# Recognition of a UPF0235 protein by a helical minibinder

The target is the UPF0235 protein CL505_02735 from Actinomycetota, or possibly one domain of it. The binder is a helical miniprotein of 84 residues.

Target sequence: MPPPEPFRFPVRIRPRARSEHVGGTWGPDGVLLAAVQAPAVDGKANKAVLRALATALEISRRNLRIVGGERSRDKLVEVADPPVDMSERLGQLLSI

Starting binder sequence: SSALERIIEEIEAQGRRVAELDRRGEGSEDEIADARSEIAERVLAHVREHPEEADEVLRALRRAGLSDLAEYVEYVVERMRARQ

Predicted complex (target, then binder):
Amino acid sequence: MPPPEPFRFPVRIRPRARSEHVGGTWGPDGVLLAAVQAPAVDGKANKAVLRALATALEISRRNLRIVGGERSRDKLVEVADPPVDMSERLGQLLSI
Amino acid sequence: SSALERIIEEIEAQGRRVAELDRRGEGSEDEIADARSEIAERVLAHVREHPEEADEVLRALRRAGLSDLAEYVEYVVERMRARQ
């Protein structure tokens, strides 16, 4: 069988949030919103985003990486070896 | 179209702004992120109204030095198309 394809999804980041929160949508395009407390949109923010996403999606952080938008609030995130219900997990977060 | 000419000019201007902020060095990270998010939102709004122009807009993003933003936009655009 071929190996499972990585799963990609867009995320909009709100840095300097009062509290960490992953859920809801940004704009009309189905983009997940992630609020993080990190003070700037840089490597510290990226690390915080991946940790928050891993917790919210219940997947290992080592399987997450940013594949686009490292220096942007609009990021494309990739999940290696995604669980079979990856779309359902993401959909639940988008619905918050 | 004149809307297409306008968004391409905006992309080019924002690419120049990002490059200028990059030359300043430390302390510009928030301004760079704001500039990239502003043009991303404008580009997606344009493509939503003019989907046939998506490829030309993506090429403009790449020409302006915004290639990883173009990857984000391309992904979102492809999801728009898949829903219909």

The site spans several target strands and their adjoining loops. On the strands, Pro10 and Leu76 offer a nonpolar surface among the charged Arg8, Arg12, Asp74 and Lys75. One loop carries Trp26 and the acidic Asp29, while others present the basic Arg16, Arg71 and Arg73. The binder meets this site mainly through helices 2 and 4.

All structures here are computed, and every verdict on binding is a prediction drawn from a modelled interface, not a measurement. Each mutant is made from, and compared with, the best design so far, called the parent sequence.

1. Tyr72→Arg is predicted to weaken binding greatly. The tyrosine, on binder helix 4, rests against target Pro10, Asp74 and Lys75, whereas the mutant cannot be placed reliably on the target. A flexible, charged side chain is probably a poor substitute for the ring's nonpolar surface.

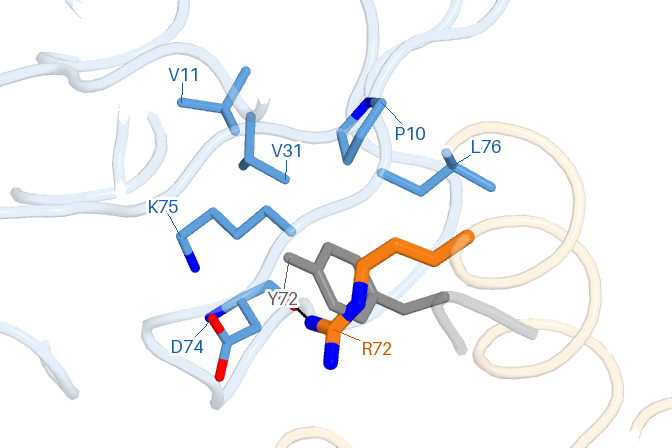
Tyr72→Arg, with the old side chain in gray, the new one in orange and target residues, including Pro10, Asp74 and Lys75, in blue. The close-ups each come from a single predicted structure, whose polar contacts are dashed; some don't hold up in repeat predictions, and the text doesn't count them.

2. Arg48→Thr with Arg83→Lys comes out far behind in the prediction. In the parent, Arg48 on helix 2 forms a salt bridge with target Asp29, and Arg83 on helix 4 only grazes target Pro28 and Asp29. The mutant has no dependable binding geometry. Loss of the salt bridge is a plausible cause, but the two mutations cannot be separated.

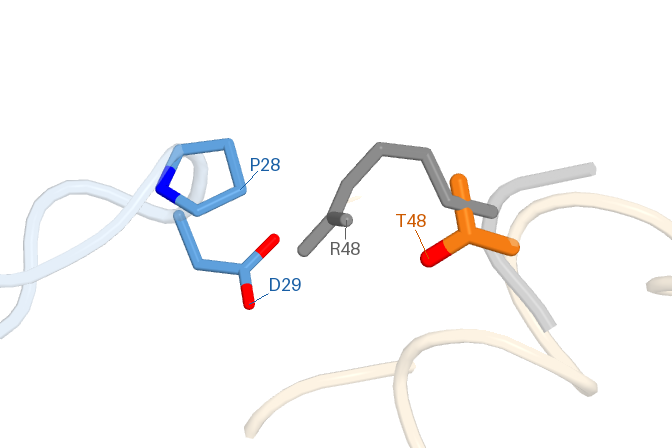
Arg48→Thr beside target Pro28 and Asp29.

3. Tyr75→His with Arg79→Gln, both on helix 4, is predicted to strengthen binding. Histidine keeps the hydrogen bond to the backbone of target Arg8 and the packing against Arg8, Pro10 and Leu76, giving up Phe9. Where Arg79 makes no steady contact, glutamine lies against target Pro10 and hydrogen-bonds to the Asp29 backbone. Binder Arg36 meanwhile loses touch with target Ser72. The smaller residues may fit this surface more closely, though neither can be credited alone. Both enter the parent sequence.

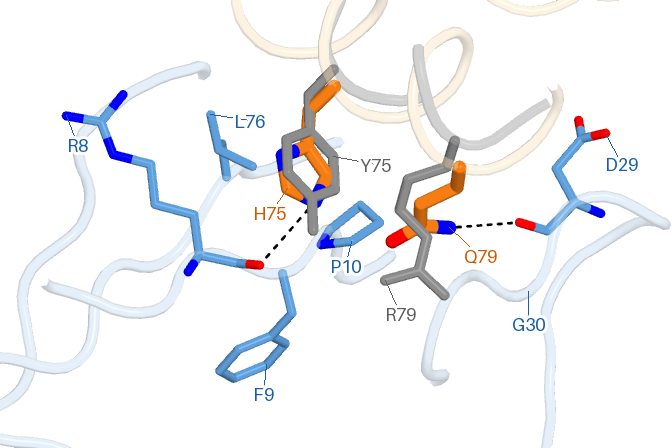
Tyr75→His and Arg79→Gln with target Arg8, Phe9, Pro10, Asp29 and Leu76.

4. Glu29→Val leaves the prediction about level and is not kept. This helix 2 position trades a salt bridge with target Arg71 for faint contact with Ala40 and Val41, and binder Arg36 returns to target Ser72. The bridge seems dispensable, perhaps because binder Asp22 also pairs with that arginine.

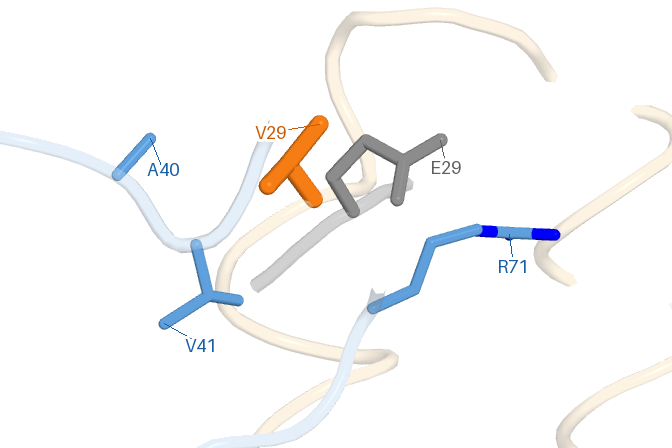
Glu29→Val near target Ala40, Val41 and Arg71.

5. Asp22→Glu makes little predicted difference, so aspartate stays. On helix 1, the salt bridge to target Arg71 gives way to a marginal contact. The longer acid may still offer some attraction without pairing closely.

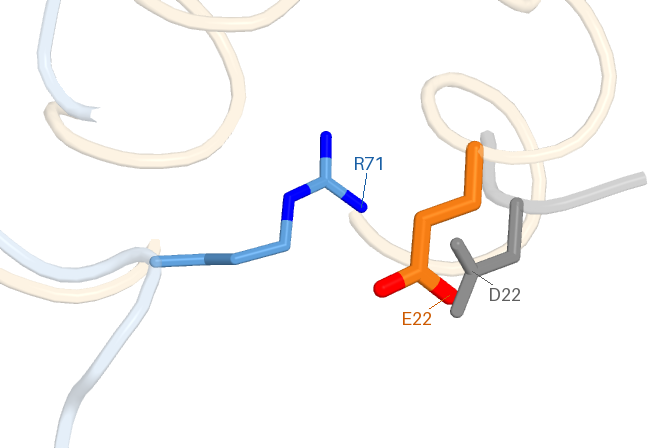
Asp22→Glu beside target Arg71.

6. Ala40→Tyr is expected to hurt badly. The helix 2 alanine only brushes target Asp74, while tyrosine presses against Trp26 and Asp74. Binder Arg36 and Tyr72 gain contact with target Ser72 and Leu76, respectively, and binder Gln79 loses its hydrogen bond. The contacts do not readily explain so large a setback, although covering a carboxylate with a bulky ring may be costly.

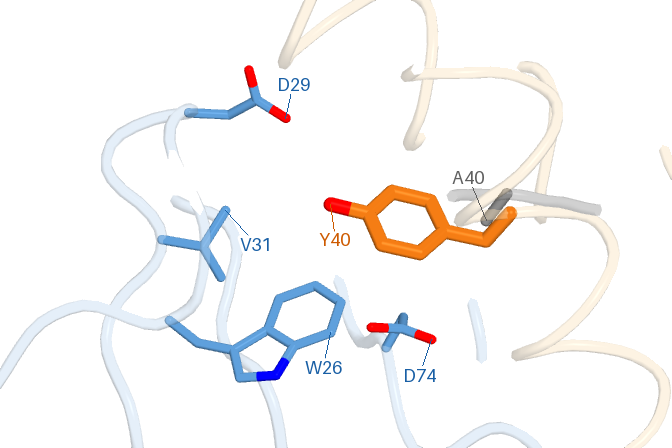
Ala40→Tyr with target Trp26, Asp29, Val31 and Asp74.

7. Leu44→Arg falls far behind in the prediction. Leucine, on helix 2, scarcely reaches target Asp29, and arginine forms a salt bridge with it, so the contacts alone do not account for the result. The leucine may support the binder's own fold, or the new charge may sit too near binder Arg48, one turn away.

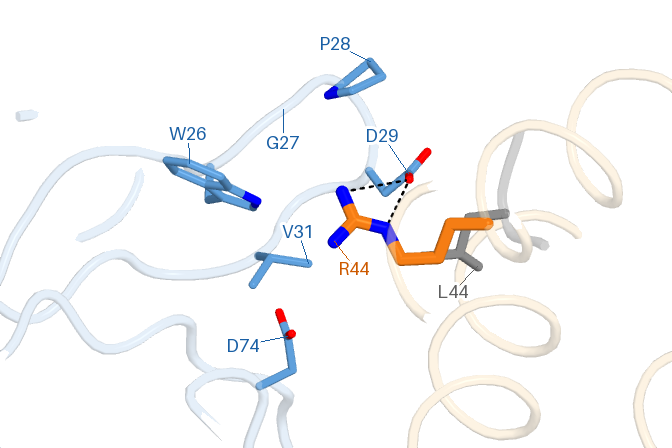
Leu44→Arg near target Trp26, Pro28 and Asp29.

8. Glu41→Gly with Tyr72→Val is predicted to bind about as well as the parent sequence, which is retained. Glycine, on helix 2, gives up the salt bridge to target Arg12 and just skims Trp26. Valine holds on to target Asp74 and Lys75 but not Pro10. Elsewhere, binder Gln79 loses its packing and hydrogen bond, and binder Glu29 nears the like-charged target Asp42. In return, binder Arg36 packs against target Arg71 and binder Ser37 hydrogen-bonds to target Ser72, gains that may offset the losses.

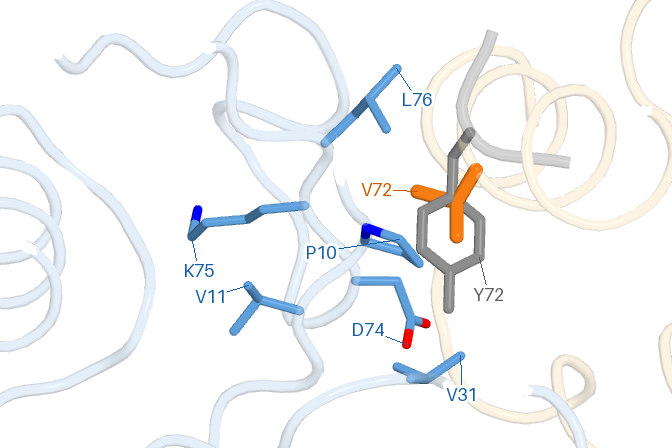
Tyr72→Val with target Pro10, Asp74 and Lys75.

9. Asp68→Arg is predicted to weaken binding sharply. The helix 4 aspartate lightly touches target Gly68, Gly69 and Glu70, and with arginine no convincing complex emerges. Although a positive charge might seem to suit Glu70, a long cation may fit poorly against this arginine-bearing loop.

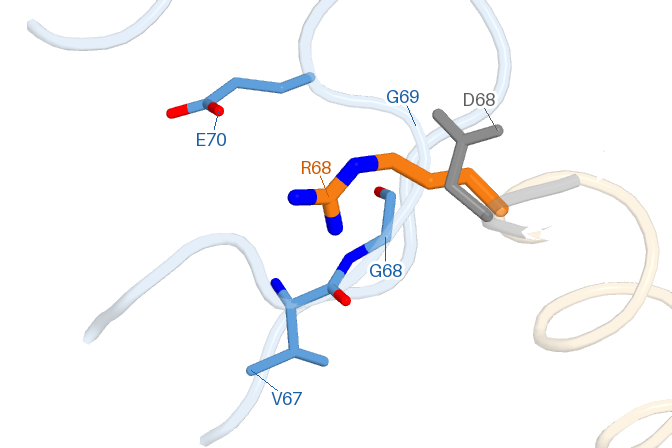
Asp68→Arg, laid onto the earlier design's pose, with target Val67, Gly68, Gly69 and Glu70.

10. Ser37→Tyr with Arg48→Asn is expected to hurt severely. These helix 2 mutations remove the serine that hydrogen-bonds to target Asp74 and the arginine that pairs with target Asp29, and the binder's placement becomes uncertain. Crowding by tyrosine, loss of the charge, or both could be responsible.

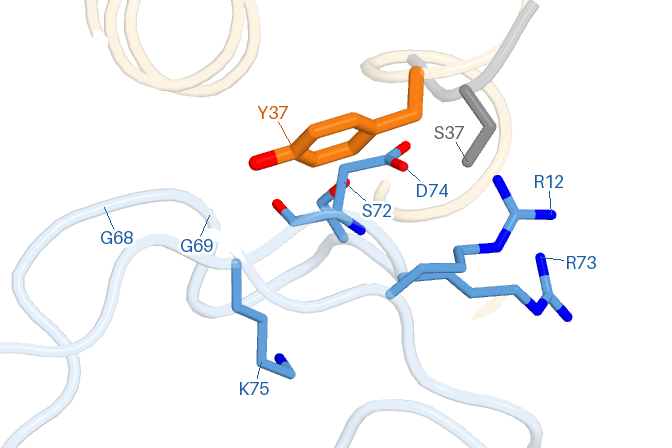
Ser37→Tyr, overlaid on the earlier design's pose, near target Ser72, Arg73 and Asp74.

11. Tyr72→Ala comes out far behind in the prediction. Without the ring that covers target Pro10, Asp74 and Lys75, the model settles on no reliable arrangement. Since valine is tolerated in mutant 8, the position appears to need nonpolar bulk beyond a methyl group.

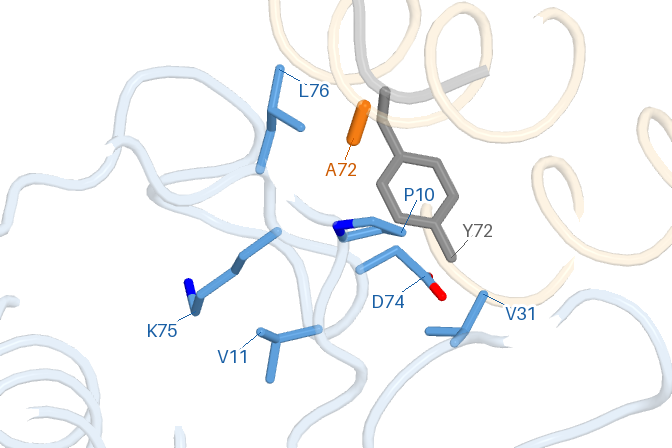
Tyr72→Ala facing target Pro10, Asp74 and Lys75.

12. Leu61→Met is expected to help, and it joins the parent sequence. Neither residue, on helix 3, makes steady contact with the target. However, binder Asp68 gains a backbone-to-backbone hydrogen bond with target Gly69 and a hydrogen bond to the Glu70 backbone, and binder Arg36 again meets target Ser72. The effect is presumably indirect, perhaps through altered packing between the helices.

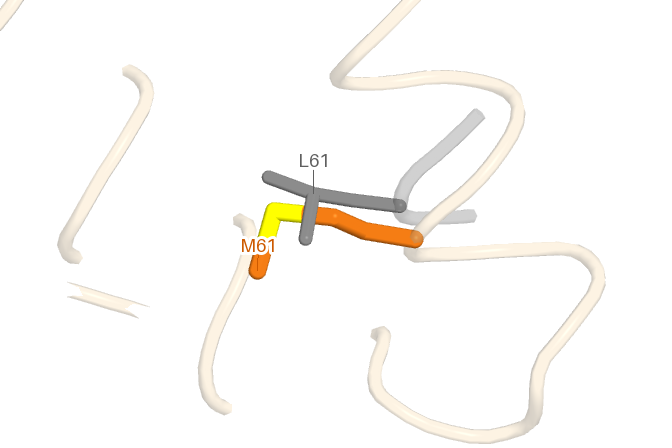
Leu61→Met, with no target residue close enough to be drawn.

13. Gln79→Phe is predicted to weaken binding by a wide margin. Packing against target Pro10 and the hydrogen bond to the Asp29 backbone are replaced by a glancing contact with Gly30. Binder His75 also leaves target Pro10, and binder Asp68 loses its newly gained hydrogen bonds. These scattered losses suggest that the ring disturbs the seating of helix 4.

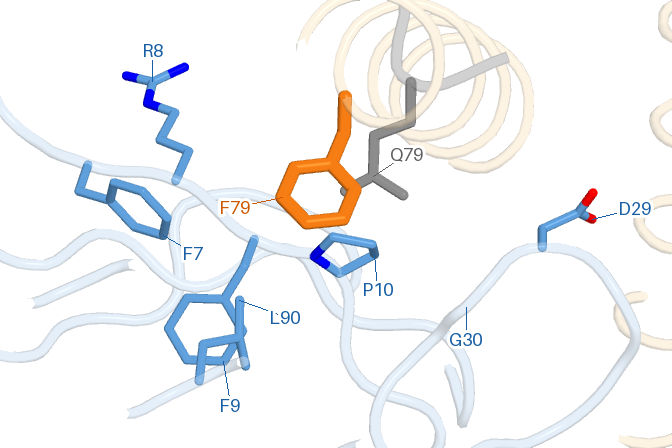
Gln79→Phe near target Pro10, Asp29 and Gly30.

14. Arg36→Leu comes out far ahead in the prediction and is carried forward. Both side chains pack from helix 2 against target Arg71 and Ser72, but leucine does so without placing a positive charge beside Arg71. Binder Ser37 gains hydrogen bonds to target Ser72 and the Arg73 backbone, and binder Asp68 settles against target Glu70. The likely benefit is that repulsion is removed while packing is preserved.

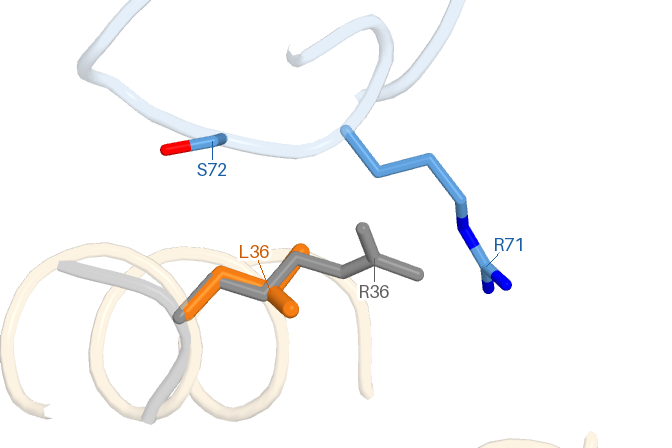
Arg36→Leu beside target Arg71 and Ser72.

15. Leu69→Ile has no clear predicted effect and is not adopted. Either isomer, on helix 4, sits at the fringe of target Gly69, Ser72 and Asp74. Binder Gln79 loses its hydrogen bond to the target Asp29 backbone, which suggests that this bond alone is not decisive.

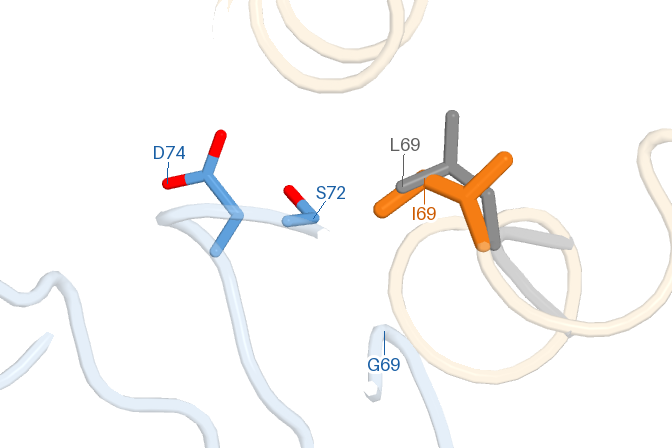
Leu69→Ile with target Gly69, Ser72 and Asp74.

16. Tyr72→Phe comes out about even in the prediction, and tyrosine remains. The ring still covers target Pro10, Asp74 and Lys75, exchanging Leu76 for Val31. Binder Arg48 and Met80 gain contact with target Pro28 and Asp29, respectively, while binder Asp30 loses a salt bridge to target Arg73 and binder Ser37 its bonds to target Ser72 and Arg73. The hydroxyl appears unnecessary.

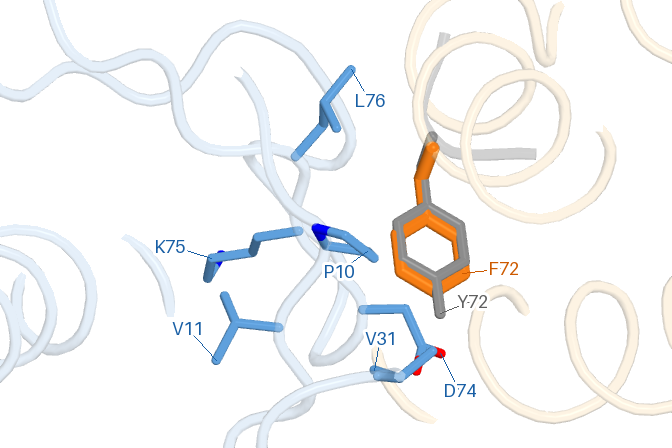
Tyr72→Phe with target Pro10, Val31, Asp74, Lys75 and Leu76.

17. Asp22→Glu, now made in the parent carrying Leu36 and Met61, is again neutral in the prediction and is not kept. This time glutamate preserves the salt bridge to target Arg71, although binder Ser37 loses its hydrogen bonds to target Ser72 and the Arg73 backbone. Either acid seems to serve.

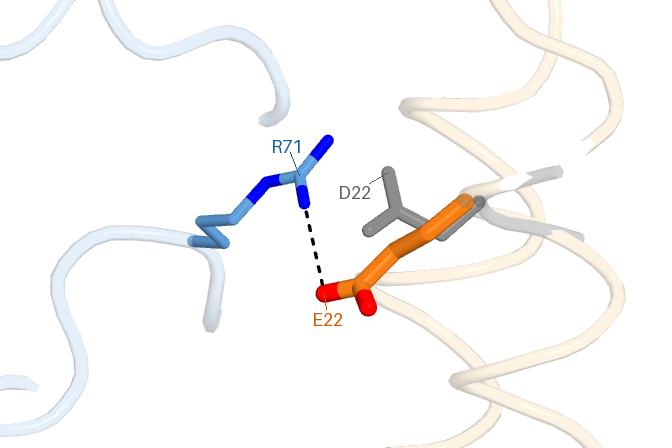
Asp22→Glu and target Arg71.

18. Asp22→Tyr with Ala33→Leu is predicted to weaken binding. Tyrosine lies against target Arg71 in place of the salt bridge, and leucine, on helix 2, extends alanine's contact with target Arg73 to Ala40 and Ser72. Binder Glu29 and Asp30 lose their salt bridges to target Arg71 and Arg73, respectively, and binder Ser37 trades a hydrogen bond with target Ser72 for one with Arg73. Added packing apparently fails to repay the lost charge pairing, though neither mutation is tested alone.

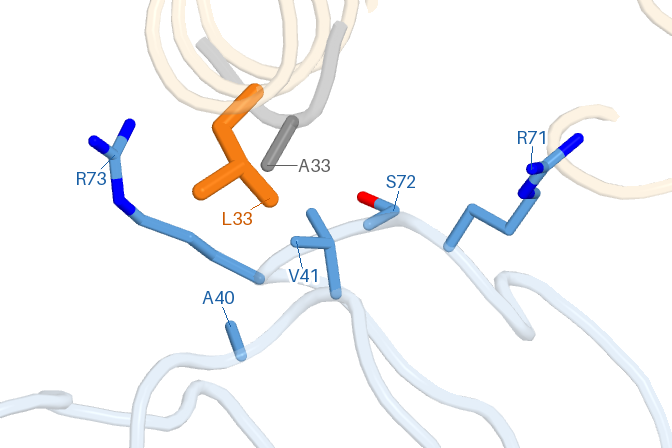
Ala33→Leu near target Ala40, Ser72 and Arg73.

The best design overall is mutant 14, which carries Arg36→Leu, Leu61→Met, Tyr75→His and Arg79→Gln. It comes out far ahead of the starting binder in the prediction, and its interface is modelled with confidence.

Final binder sequence: SSALERIIEEIEAQGRRVAELDRRGEGSEDEIADALSEIAERVLAHVREHPEEADEVLRAMRRAGLSDLAEYVEHVVEQMRARQ

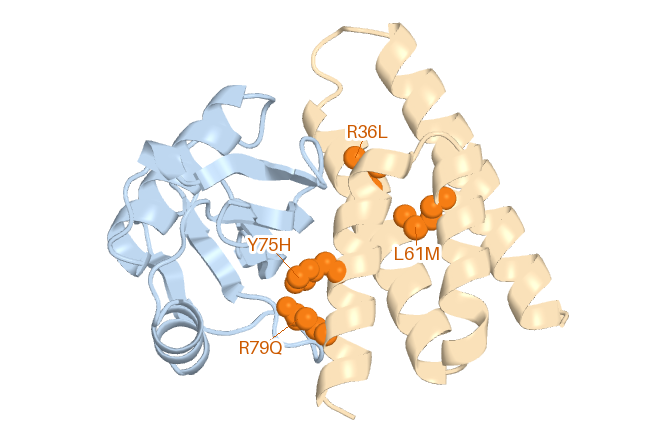
The final complex, with the target in pale blue, the binder in pale orange and the side chains that differ from the start as orange spheres.

Opposite the target's Arg16, Arg71 and Arg73, the predictions favor an acidic binder surface, supplied by Asp22, Glu29, Asp30 and Asp34, with nonpolar packing from Ile32, Ala33 and especially Leu36. Individual salt bridges can be spared, but a positive charge at binder position 36 is disfavored. Further along helix 2, Ser37 bonds to target Asp74 and Arg48 pairs with target Asp29. Both seem worth keeping, although each is changed only in double mutants.

Over the target's Pro10, the predictions favor an aromatic residue at binder position 72, with valine tolerated in one combination, and the pair His75 and Gln79. They also favor binder Asp68 beside the target's Gly69 loop and Met61 away from the interface. The binder substitutions to avoid are arginine at 44, 68 or 72, alanine at 72, tyrosine at 40 and phenylalanine at 79, even where the model shows a new contact.